# Mutating a minibinder against a GAF domain-containing protein

Our target is a GAF domain-containing protein from Alphaproteobacteria.

Target sequence: MPETAQHGQNLNARVSEVLAKKGVTPADILGLVADRLRENVGVKLVTVTQRDITDGSFLRLYSSMPDAYAAAGRKPPNDTPWSEHVIEQQQTFVANDYQGLAAVMFDHELILSLGCESIVNVPIVVKGAVIGTLNCLSGPGHFDGQAVEACEGMRHLVALALLLYEVAR

Starting binder, 80 residues: DDDDDDDDEILRILMIAVVLYLMDMDDEAEDALDELEEEKGMSKEDGLDFLISQYESSDNERMKILLDILIDVMKEIIDR

Every structure and every effect on binding we discuss is a computational prediction, not a measurement.

## Trial 1: R to L at position 62

We begin in the binder's fourth helix, where R62 lies against the target's E166 and forms a salt bridge with it. Were the binder to take on leucine here, the predicted result would be essentially no change in binding.

L62 still touches E166, though without the charge pairing, and other contacts come and go around the binder's first two helices. The salt bridge may be dispensable, or those adjustments may make up for it. The starting design remains our template, the design each new mutation is made on and compared with.

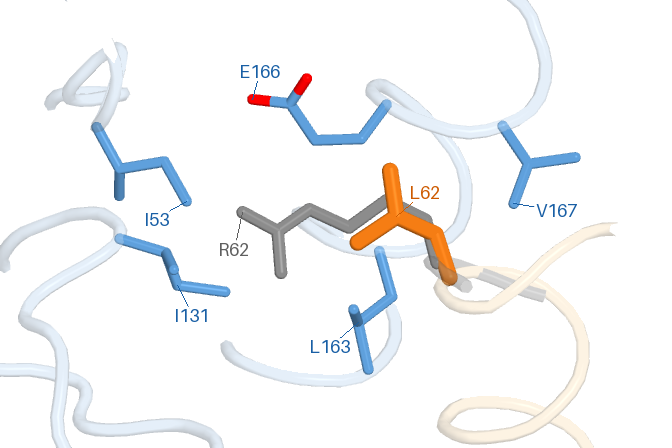
R to L at position 62 near the target's I53, L163, E166 and V167, with the old side chain gray, the new one orange and target residues blue. Here and below, any dashes link polar atoms that lie close in one sampled model; the text follows the consensus of the predictions, so the two can differ.

## Trial 2: L to Q at position 66

One turn along that helix, the binder's L66 rests on the target's L163 and L164. Predicted binding after the change to glutamine: sharply reduced.

The variant has no reliable placement on the target, so we have no new contacts to read. Presumably a polar amide fits poorly against leucines, which cannot replace the hydrogen bonds it makes with water. We keep L66.

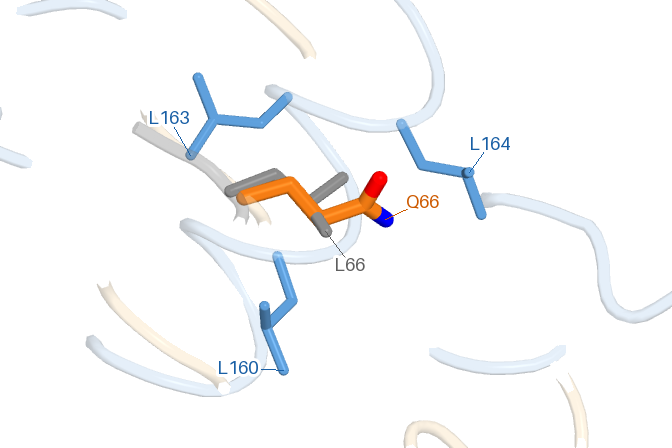
L to Q at position 66, laid onto the template's pose beside the target's L160, L163 and L164.

## Trial 3: L to N at position 66

Now the same leucine, with the same partners L163 and L164, becomes asparagine. Versus the template, this variant is predicted to bind far worse.

Again, no trustworthy complex emerges. Asparagine is close to leucine in size and shorter than glutamine, so the shared result points to polarity as the likely problem. L66 stays.

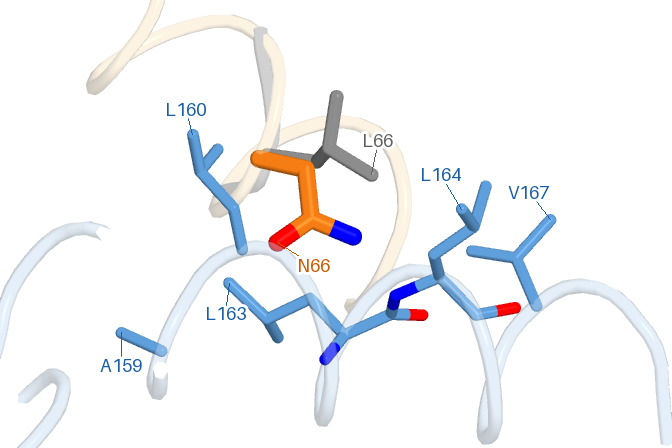
L to N at position 66, superimposed on the template's pose near the target's L160, L163, L164 and V167.

## Trial 4: M to R at position 23

Let's cross to the binder's first helix. M23 nestles against the target's L32, R36 and L157, and makes a backbone hydrogen bond to R36. It would seem that arginine here leaves the predicted affinity much lower.

How this variant would dock is uncertain. Arginine could in principle keep a backbone hydrogen bond, but it would bring a positive charge among leucines and close to the positive R36, which probably explains the loss. Methionine is retained.

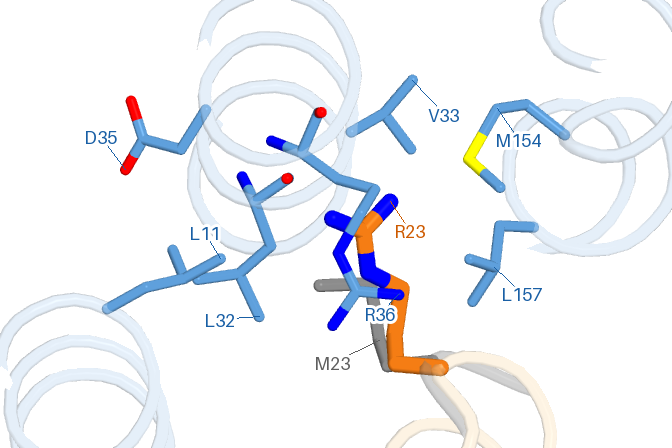
M to R at position 23, laid onto the template's pose among the target's L32, D35, R36 and L157.

## Trial 5: R to M at position 62

We return to the binder's R62, still paired with the target's E166, and substitute methionine. The binder bearing this mutation outperforms the template in the prediction.

M62 stays against E166 and also reaches I53, in a target loop. Leucine removed the charge too and brought no gain, so being hydrophobic is apparently not enough. Methionine's longer, unbranched chain may be what lets it span the gap. This variant becomes the template.

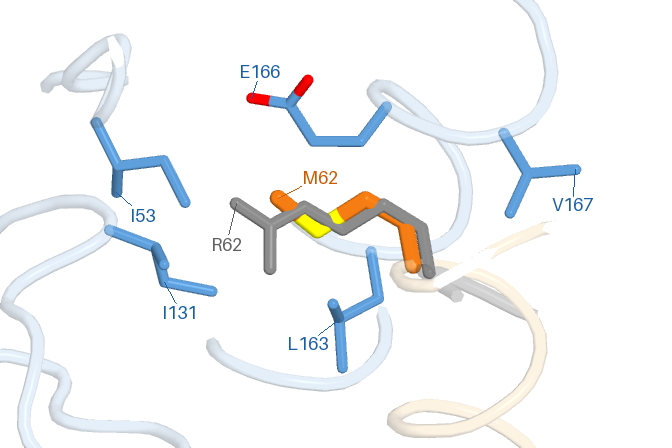
R to M at position 62, with the target's I53, I131, L163, E166 and V167.

## Trial 6: M to I at position 25

M25 sits in the loop after the binder's first helix and touches V15 on a target helix. As a variant of the template, the isoleucine version is expected to be a weaker binder.

I25 only grazes V15 and R36. Farther away, the binder's M62 loses I53, and its D68 loses a salt bridge to K127. Isoleucine is shorter and branches next to the backbone, so it may lack the reach this loop position needs. We keep M25.

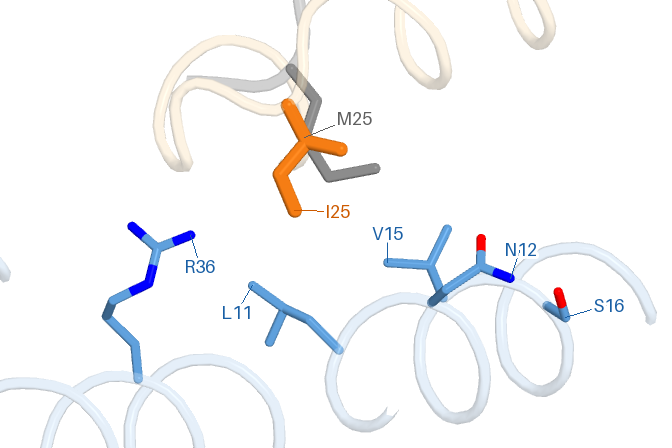
M to I at position 25, near the target's N12, V15 and R36.

## Trial 7: E to K at position 61

Here we reverse the charge of E61, a residue in the binder's fourth helix that has no persistent partner on the target. Were the binder to take on lysine, we would expect about the same binding.

K61 finds no lasting partner either, which likely explains why the charge matters so little. The neighboring M62 loses its contact with I53 at no apparent cost, so that contact may not be the whole story of methionine's advantage. The template is unchanged.

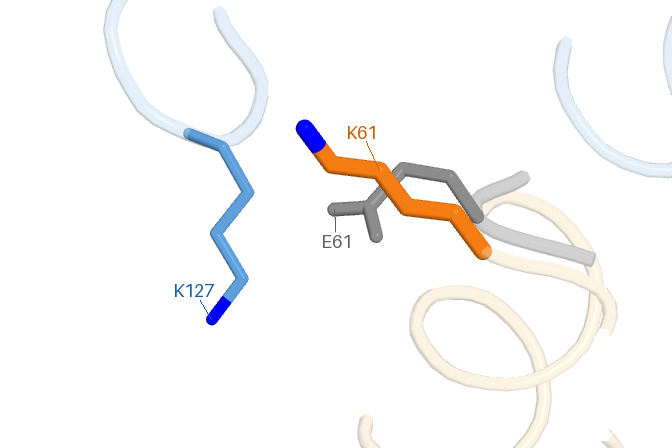
E to K at position 61, shown with the target's K127.

## Trial 8: L to R at position 22

Back in the binder's first helix, L22 lies against the target's H156 and L157. Modelled binding after the switch to arginine: greatly reduced.

The prediction cannot settle on a bound arrangement. A plausible reading is that a long, charged side chain is hard to accommodate where leucine covered a histidine ring and another leucine. L22 stays.

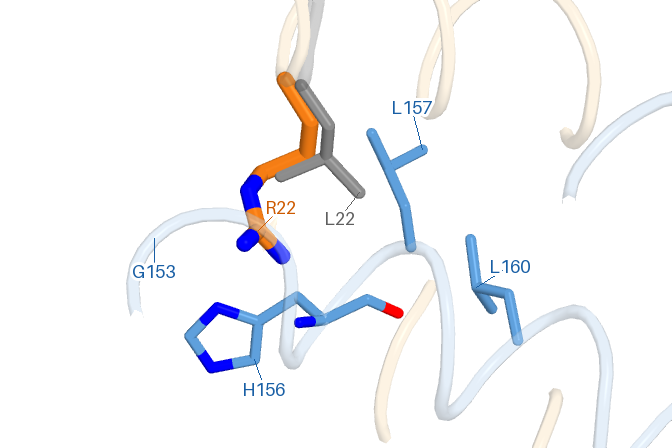
L to R at position 22, overlaid on the template's pose by the target's H156, L157 and L160.

## Trial 9: E to R at position 28

E28, in the binder's second helix, makes no consistent contact with the target. Versus the template, arginine at this position is predicted to bind about equally well.

R28 does reach the target, lying along V15 and L19, and the binder's I16 picks up V18 and G23. Meanwhile, M62 lets go of I53 and the salt bridge from D68 to K127 disappears. Gains and losses may simply cancel, a reminder that a new contact need not mean a better design. We do not carry this mutation forward.

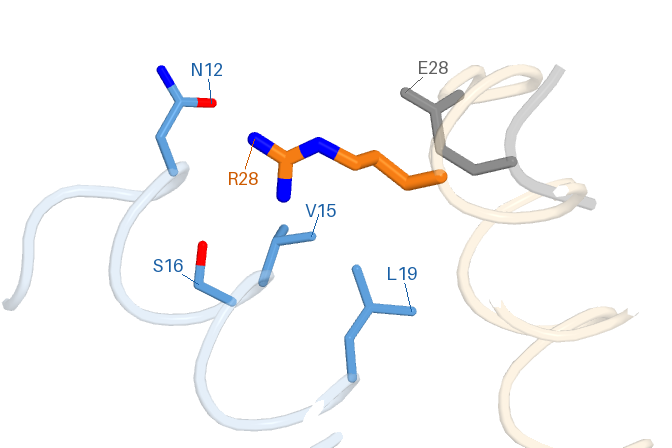
E to R at position 28, beside the target's N12, V15, S16 and L19.

## Trial 10: D to A at position 68

Next we change D68 itself, the residue in the binder's fourth helix that pairs with K127 in a target loop. It would seem that alanine leaves the computed affinity lower.

A68 has no regular contact with the target, and M62 again loses I53. A methyl group cannot answer lysine's charge, so the missing salt bridge is the likely cause. Hold that reading a little loosely, since the previous variant lost the same bridge and stayed level, perhaps thanks to its added contacts. We keep D68.

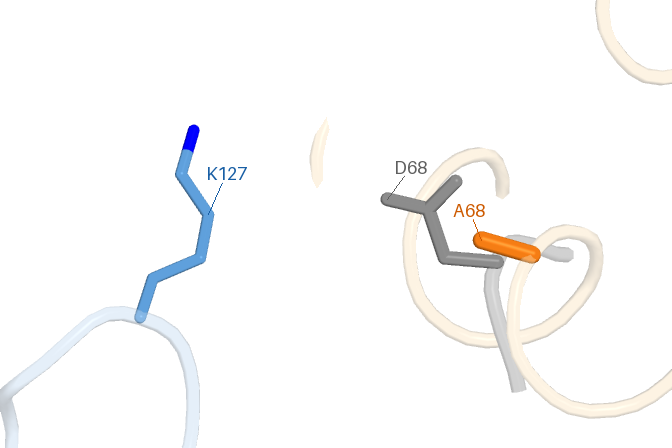
D to A at position 68, opposite the target's K127.

## Trial 11: I to F at position 69

Right next door, the binder's I69 leans on the target's L160. The binder bearing phenylalanine here is predicted to outperform the template.

The whole binder shifts on the target, and F69 now lies against V126, the stem of K127, and L163. In the binder's first helix, L11 gains V167 and M15 gains L163 and V167, while R12 gives up K22, and V19 and L22 give up L157. The broad aromatic ring probably bridges the target's strand and helix, though the benefit may come as much from the new seating as from the ring's own contacts. This variant becomes the template.

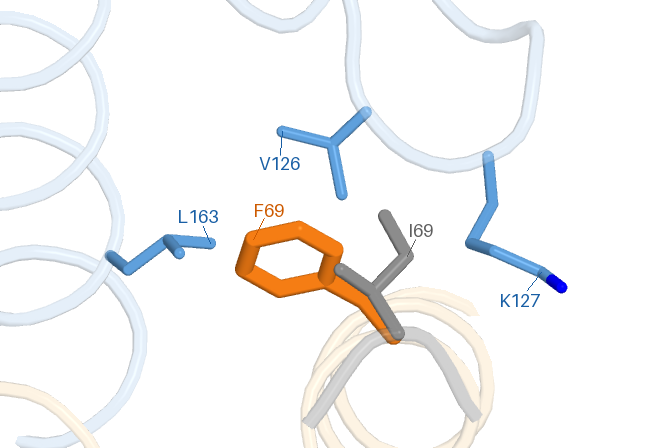
I to F at position 69 with the target's V126, K127 and L163, the previous binder being laid onto the new pose.

## Trial 12: R to K at position 12

In the current pose, R12 of the binder's first helix rests against the target's L164. As a variant of the template, the lysine version is predicted to be an equally effective binder.

K12 touches the same leucine. Both side chains have a long hydrocarbon stem and a positive tip, and the stem is presumably what L164 sees. We stay with R12.

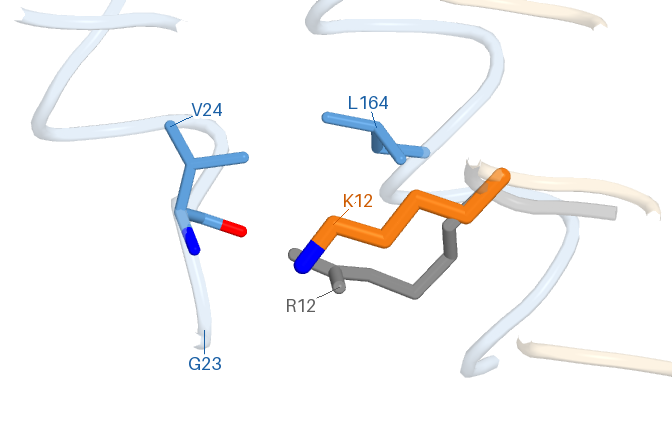
R to K at position 12, near the target's G23, V24 and L164.

## Trial 13: E to F at position 37

E37 belongs to the binder's second helix and does not engage the target in any sustained way. Were the binder to take on phenylalanine here, the predicted result would be a loss of binding.

F37 does not engage the target either, so the contacts offer no explanation. An effect on the binder's own fold is possible, but that is a guess. E37 stays.

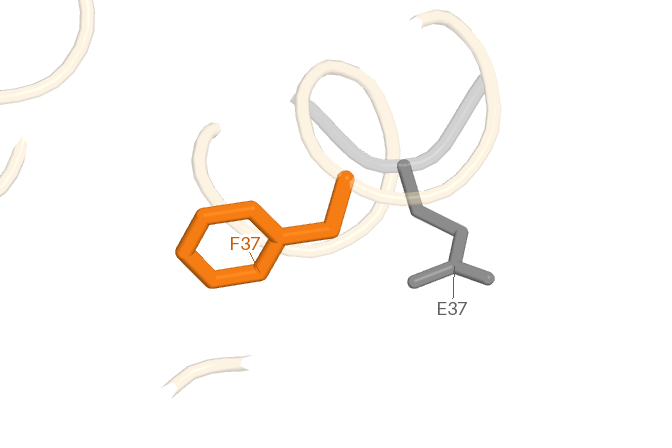
E to F at position 37, with no target residue close enough to draw.

## Trial 14: L to S at position 22

We revisit the binder's L22, which since the shift touches only the target's H156. Predicted binding after the change to serine: reduced.

S22 just brushes H156, probably because it is too small to cover the ring. Arginine, tried on an earlier template, also fared badly, which suggests this position prefers a medium-sized nonpolar side chain. We keep leucine.

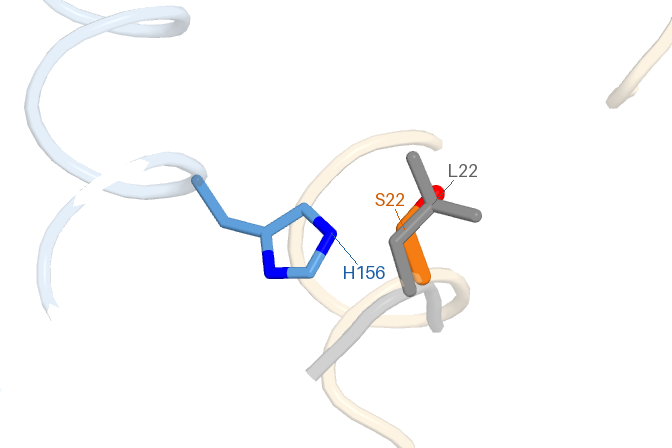
L to S at position 22, next to the target's H156.

## Trial 15: D to A at position 79

D79, near the end of the binder's fourth helix, has no stable contact with the target. Versus the template, the alanine variant is expected to bind about as well.

A79 also stays clear of the target, so the lost charge presumably has little bearing on the interface. The template stands.

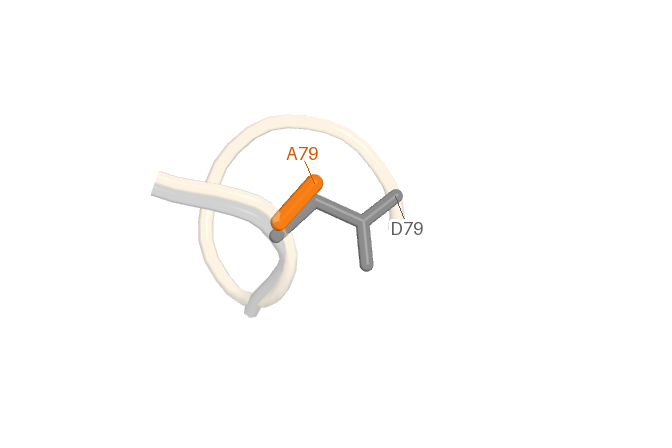
D to A at position 79, with no target residue near enough to be shown.

## The resulting design

The best design overall comes from trial 11 and carries two mutations, R to M at position 62 and I to F at position 69. It is predicted to bind far better than the starting design, with a confidently modelled interface.

Final sequence: DDDDDDDDEILRILMIAVVLYLMDMDDEAEDALDELEEEKGMSKEDGLDFLISQYESSDNEMMKILLDFLIDVMKEIIDR

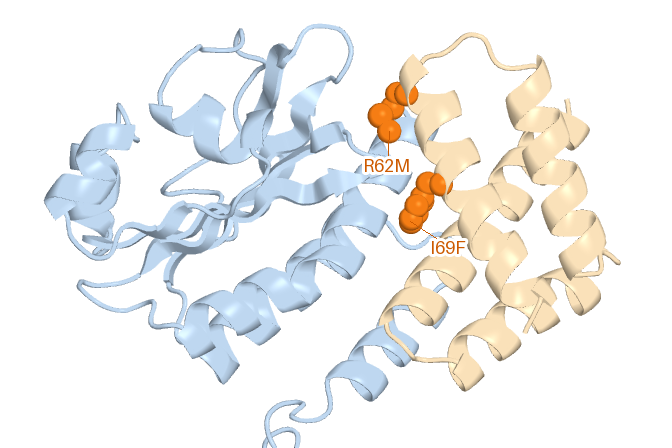
The whole final complex, with the target pale blue, the binder pale orange and the side chains at mutated positions 62 and 69 as orange spheres.

## What this target wants from a binder

The predictions favor nonpolar side chains from the binder's first and fourth helices, laid over the target's helical surface from H156 to V167. The binder's L22 and M23 cover H156, with M23 also on L157, and L66 sits on L163. L11, M15, I16, V19 and L20 extend the coverage across V167, L160 and L19, although no trial changes them.

Around that center, shape seems to matter. The predictions favor an aromatic ring at binder position 69, against V126, K127 and L163. They prefer flexible methionine at 62, where it reaches I53, I131 and E166, and at 25, where it meets N12 and V15. They also favor an acid at 68 to pair with the target's K127, which the binder's D72 joins in the final model.

The changes to avoid, by these predictions, are above all polar amides at 66 and arginine at 22 or 23, followed by serine at 22, isoleucine at 25, alanine at 68 and phenylalanine at 37. Positions 12, 28, 61 and 79 tolerate the mutations tried, but with no predicted gain.